Client: An arginine stands out on this target, a Bola-like protein from Coemansia, at the start of a helical stretch rich in lysine and histidine. We have a 67-residue minibinder modelled against that face.

Target: MVTAEEIESLIQTNIGDIHKIQVDDVSGGCGSMFNVLIVSDKFKGLMRLKQHKLVHQALGDTMKELHALTLKLYTEEQYQKIASESAEAAAQTPAPAGEETTEHKKDA

Starting binder: GPPPPSDAELNEMVDFINEHQEDLLRELGIPAGMIARMFDKMDKDPEFAAYMKEFVRDFKAKLAARQ

Predicted structure:
Amino acid sequence: MVTAEEIESLIQTNIGDIHKIQVDDVSGGCGSMFNVLIVSDKFKGLMRLKQHKLVHQALGDTMKELHALTLKLYTEEQYQKIASESAEAAAQTPAPAGEETTEHKKDA
Amino acid sequence: GPPPPSDAELNEMVDFINEHQEDLLRELGIPAGMIARMFDKMDKDPEFAAYMKEFVRDFKAKLAARQ
Repeated sequence: MVTAEEIESLIQTNIGDIHKIQVDDVSGGCGSMFNVLIVSDKFKGLMRLKQHKLVHQALGDTMKELHALTLKLYTEEQYQKIASESAEAAAQTPAPAGEETTEHKKDA
Repeated sequence: GPPPPSDAELNEMVDFINEHQEDLLRELGIPAGMIARMFDKMDKDPEFAAYMKEFVRDFKAKLAARQ
């Protein structure tokens, strides 16, 4: 059985440079299925596959005990962009500069 | 054989496998603990990556057919 604390500890220790980490046991407390969000600049410049491999390597033999591991991996910049887009969507005004005049189209 | 996935296609495949891990691994007939080895092989073996591209496509079709 794997705990969320164990997963977090391995990631903090073996990857480092962790800006944010959230680990959720989604197996009903059985410790076999986790959702993990990680924000780290260690992911910068890596293809998605390489980012996932980095996490797998950090967990090592613990991976053998997991039934599923769902990852959300971001750099700090990517994570800030998501936060900005969420705030922007909540305050969204679609087009201060982008609305072309549709008044000239009279026929449908 | 089928062509190996582009980098963009590989990224999309990884995201899809990540989101559908339990069912997809069961369909492949491999233990859940083998996901790390599967991703490593997709990275290192273009023929296996091409196989996984076709598998993911077929898996998506099966999901759509169950609607």

How do they fit together?

Consultant: Every structure and outcome here is computed rather than measured. The arginine is the target's R48, which meets N11, V14 and D15 on the binder's first helix. Further along that helix, N18 and Q21 hydrogen-bond to the backbone of a target strand, at L71 and L69. On the binder's second helix, F39 rests against the target's L49, H52 and H56, while D40 and D43 pair with its lysines.

Client: What happens with the binder substitutions N11->G/D43->I?

Consultant: Predicted affinity falls sharply, and the model cannot place the binder reliably. N11 hydrogen-bonds to the backbone of target R48, and D43 forms salt bridges with target K50 and K53. Glycine and isoleucine have no side-chain groups for those jobs, but this mutant cannot tell us which loss matters more.

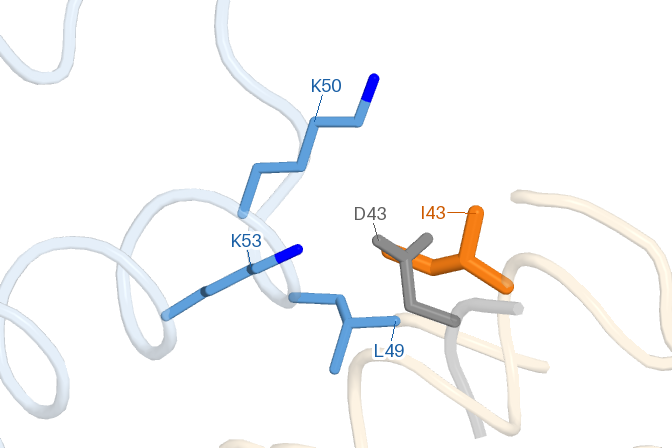
D43->I near target L49, K50 and K53, with the old side chain gray, the new one orange and target residues blue. Each close-up shows one of several predicted models, with close polar atoms joined by dashes; some don't hold up in repeat predictions, and the text doesn't count them.

Client: And N11->Y on its own?

Consultant: The modelled interface deteriorates. Tyrosine still lies against target R48, but the hydrogen bond to its backbone disappears. Touching the arginine apparently does not replace that bond.

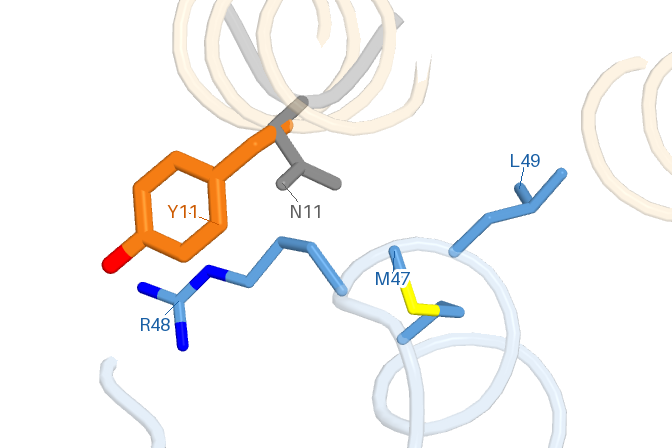
N11->Y beside target M47, R48 and L49.

Client: How does D43->Q fare?

Consultant: It underperforms badly in silico. Glutamine keeps the contact with target L49 but loses the salt bridges to K50 and K53, and the binder's D40 also fits less closely against K53. A neutral amide seems a poor partner for this positive patch.

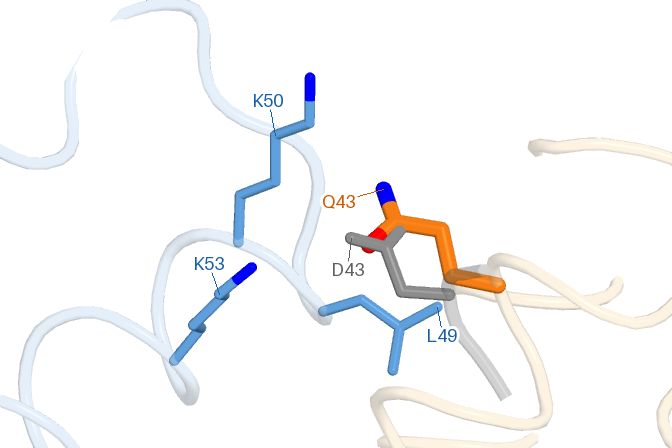
D43->Q with target L49, K50 and K53.

Client: What about L25->K/M38->I?

Consultant: Predicted affinity rises, making this the best design so far, and both substitutions carry forward. L25, on the first helix, has no lasting target contact, whereas lysine reaches target H67. Position 38, on the second helix, has none with either side chain. The binder's A32 also settles differently, gaining a backbone hydrogen bond to H67 and resting against L66 and A68, while Q21 loses touch with A68. A better fit at that target loop may explain the gain, though neither substitution can be credited alone.

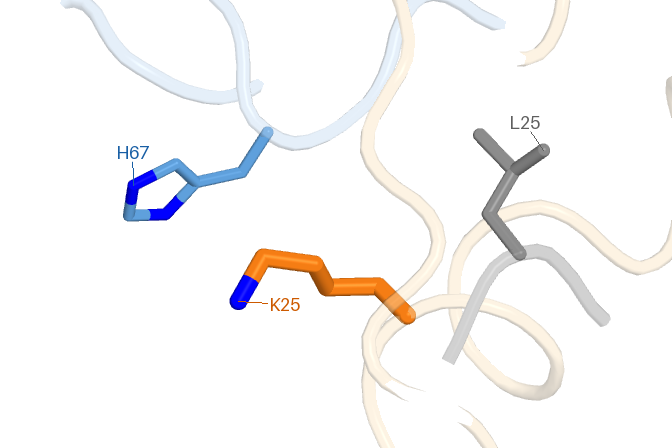
L25->K near target H67, with the old binder laid onto the new pose.

Client: On that background, what does Q21->F do?

Consultant: The mutant is less likely to bind, by the model. Phenylalanine touches target A68 and L69 but cannot make glutamine's hydrogen bond to the L69 backbone. An exposed strand edge offers polar backbone groups, which probably suit an amide better than a ring.

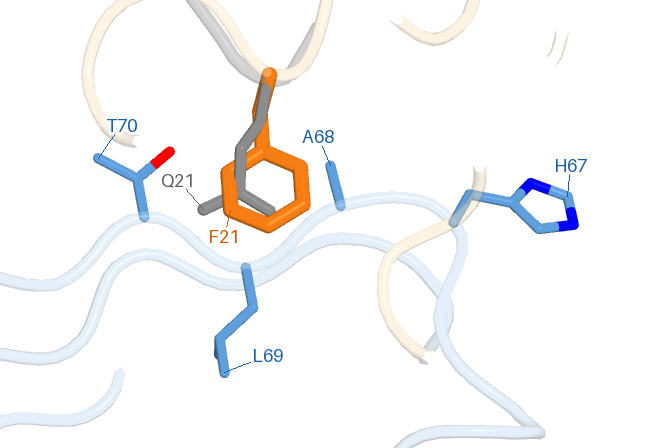
Q21->F alongside target H67, A68, L69 and T70.

Client: And a small change such as A36->S?

Consultant: It is computed to be unfavorable. Both side chains touch target H56 from the second helix, and elsewhere the binder's D15 gains contact with R48, so the contacts do not explain the drop. Serine's lower helix propensity is one possibility.

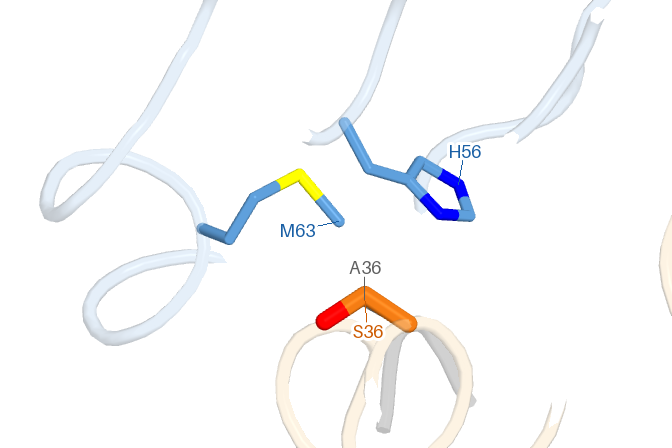
A36->S next to target H56 and M63.

Client: What comes of N11->R/A36->Y?

Consultant: This mutant is far less likely to bind, by the model, and no trustworthy arrangement emerges. Arginine would bring positive charge toward target R48, where asparagine makes its hydrogen bond. Tyrosine would put a large ring where only a methyl group meets H56. Either could be responsible, or both.

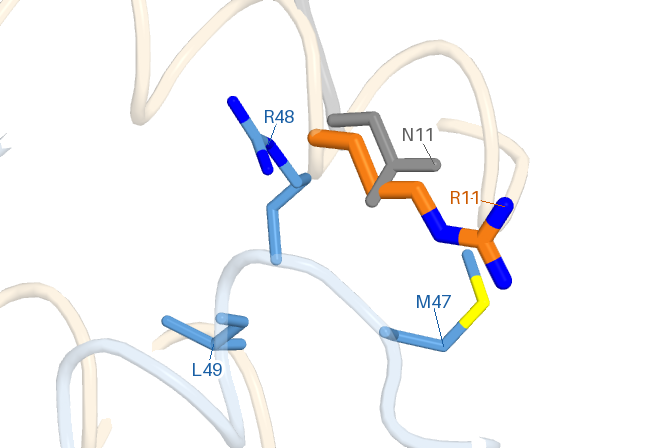
N11->R near target M47, R48 and L49, with the mutant laid onto the earlier design's pose.

Client: How about D43->N?

Consultant: Predicted affinity falls. Asparagine is nearly the shape of aspartate, yet it keeps only the contact with target L49. The salt bridges to K50 and K53 go, and D40 again loosens against K53. Together with the glutamine result, this suggests that the negative charge itself matters.

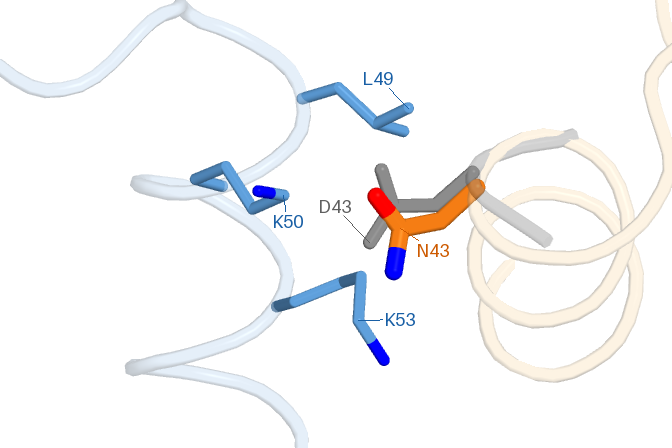
D43->N facing target L49, K50 and K53.

Client: What is the outcome for A32->F/F39->V?

Consultant: The modelled interface deteriorates severely. Phenylalanine at 32 spreads over target M63 and L66 through L69, but the backbone hydrogen bonds to L66 and H67 vanish. Valine at 39 keeps H56 and gives up L49 and H52. The binder's Q21, E22 and K25 lose contacts too, and although its M42 now reaches L49, its K44 ends up near the like-charged target K53. The binder seems to shift as a whole, and the blame cannot be divided.

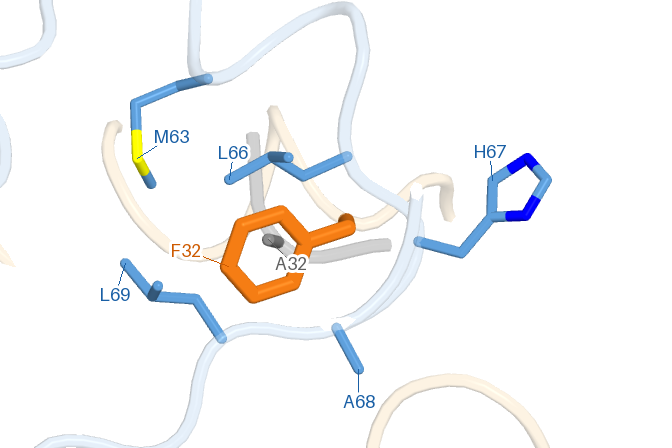
A32->F among target M63, L66, H67, A68 and L69.

Client: Does E22->D change anything?

Consultant: Predicted affinity is about the same. Glutamate, on the first helix, touches target M33, and the shorter aspartate makes no consistent contact. That touch appears to contribute little, and E22 stays.

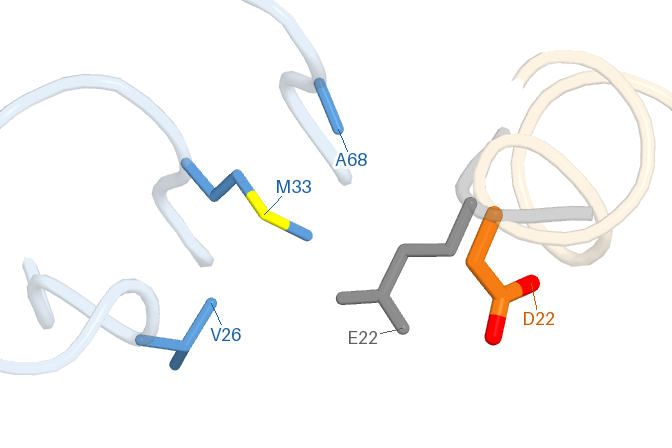
E22->D with target V26, M33 and A68.

Client: And N11->E?

Consultant: It performs about level with the best design so far in silico. Glutamate keeps the hydrogen bond to the target's R48 backbone, adds a salt bridge to that arginine and touches M47. With the tyrosine result, this points to the backbone bond as the useful feature. The added charge may bring little because the binder's D15 already pairs with R48. N11 is retained.

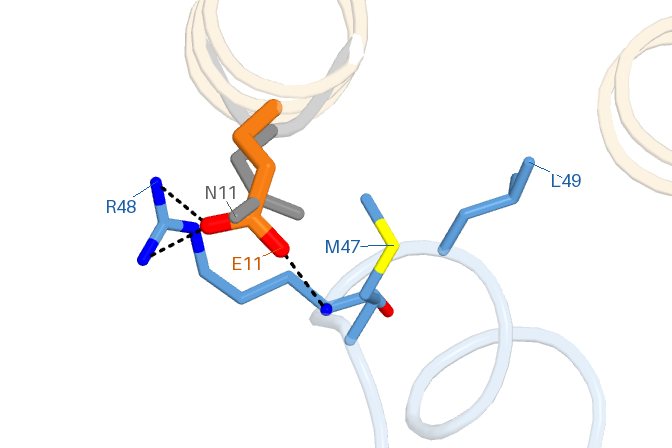
N11->E by target M47, R48 and L49.

Client: What does the model make of V14->Y?

Consultant: It is computed to be strongly unfavorable, leaving the binder without a dependable placement. Valine nestles among target R48, L49 and H52. Tyrosine is probably too big for that space and holds the first helix away.

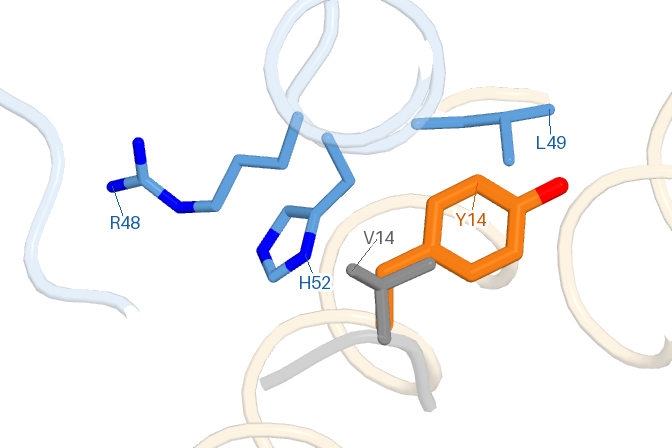
V14->Y amid target R48, L49 and H52.

Client: What about its neighbor, with D15->S?

Consultant: The modelled interface is essentially as good as before. Serine gives up the salt bridge to target R48, while the binder's Q21 regains contact with A68. Unlike the charge at 43, this one looks dispensable, perhaps because water competes well for it. With no gain, D15 remains.

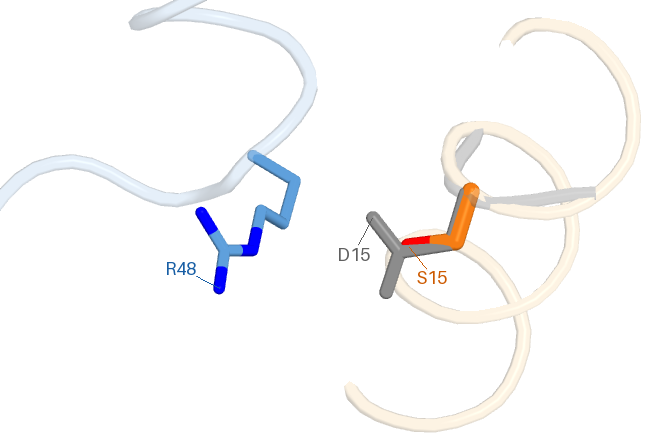
D15->S opposite target R48.

Client: How does A32->W/G33->Y turn out?

Consultant: It underperforms in silico. Tryptophan covers target M63 and L66 through L69, and tyrosine reaches M63 and K64, where glycine only grazes M63 and L66. However, position 32 loses its backbone hydrogen bonds to L66 and H67, while the binder's K25 switches from resting against H67 to bonding with its backbone. The added bulk may keep the main chains apart, though the two effects cannot be separated.

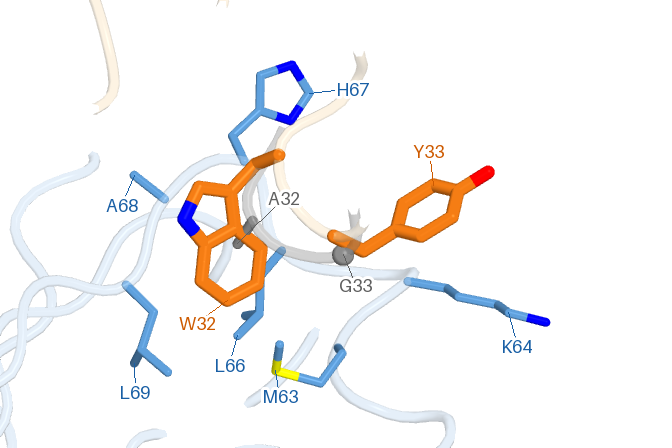
A32->W/G33->Y against target M63, K64, L66, H67, A68 and L69.

Client: And P31->D?

Consultant: The modelled interface improves, so this substitution joins the best design so far. Proline, in the loop before the second helix, only brushes target L66 and H67, whereas aspartate sits against H67. The binder's D15 and Q21 also gain contact with R48 and A68, respectively. Aspartate is a reasonable polar neighbor for histidine and often caps the start of a helix, so either effect might contribute.

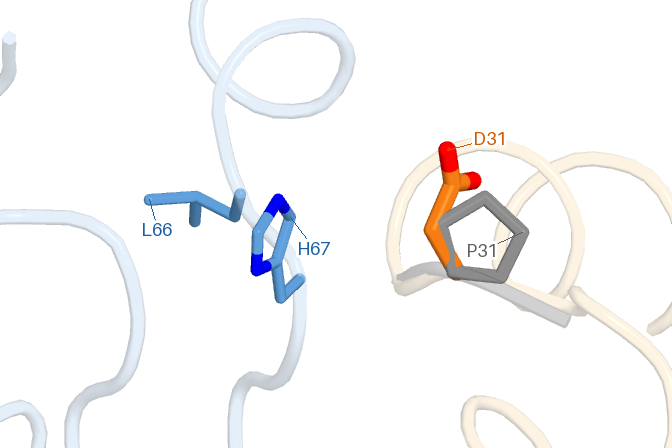
P31->D close to target L66 and H67.

Client: With that in place, what does A32->N do?

Consultant: Predicted affinity falls steeply. Asparagine only skims the target loop, losing alanine's backbone hydrogen bonds to L66 and H67 and its snug fit against L66 and A68. The binder's Q21 slips from A68 and L69, and K25 trades its close fit against H67 for a bond to that residue's backbone. Every larger residue tried at 32 loses the main-chain pairing, and this single substitution gives the clearest hint that the space suits something small.

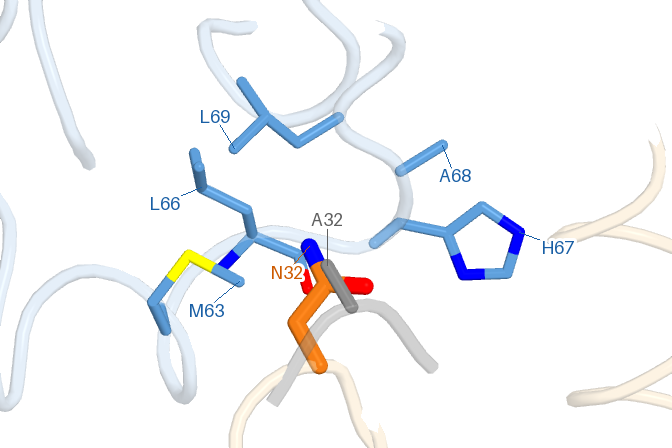
A32->N near target M63, L66, H67, A68 and L69.

Client: Which design comes out best overall?

Consultant: The one carrying L25->K/P31->D/M38->I. Its predicted affinity is far above that of the starting binder, and its interface is modelled with confidence.

Final binder: GPPPPSDAELNEMVDFINEHQEDLKRELGIDAGMIARIFDKMDKDPEFAAYMKEFVRDFKAKLAARQ

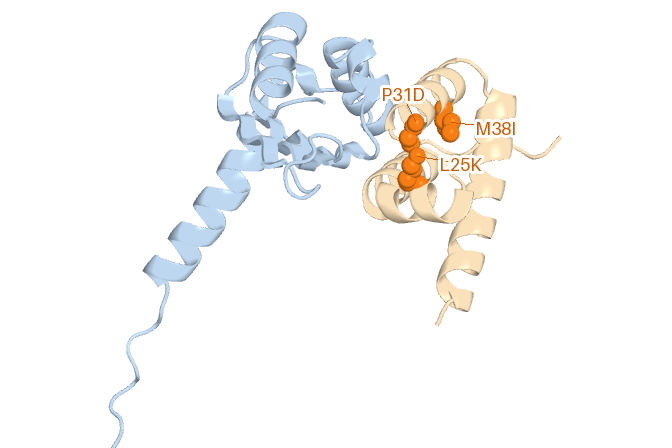
The whole final complex, with the target pale blue, the binder pale orange and the side chains that differ from the start as orange spheres.

Client: So what does this target want from a binder?

Consultant: Along the target's helix, the predictions favor a compact hydrophobic residue at binder position 14, alanine at 36 and a negative charge at 43, facing K50 and K53. They favor side chains at 11 and 21 that can hydrogen-bond to the target backbone: asparagine or glutamate at 11, glutamine at 21. N18, F39 and D40 also sit in the interface, though none is tested alone.

At the target loop around H67, they favor alanine at 32, where the main chains can pair, with aspartate at 31 and lysine at 25, the latter seen only together with isoleucine at 38. Positions 15 and 22 look more forgiving. The predictions argue against extra bulk at 14 or 32, neutralizing 43, and trading a hydrogen bond to the target backbone for an aromatic contact.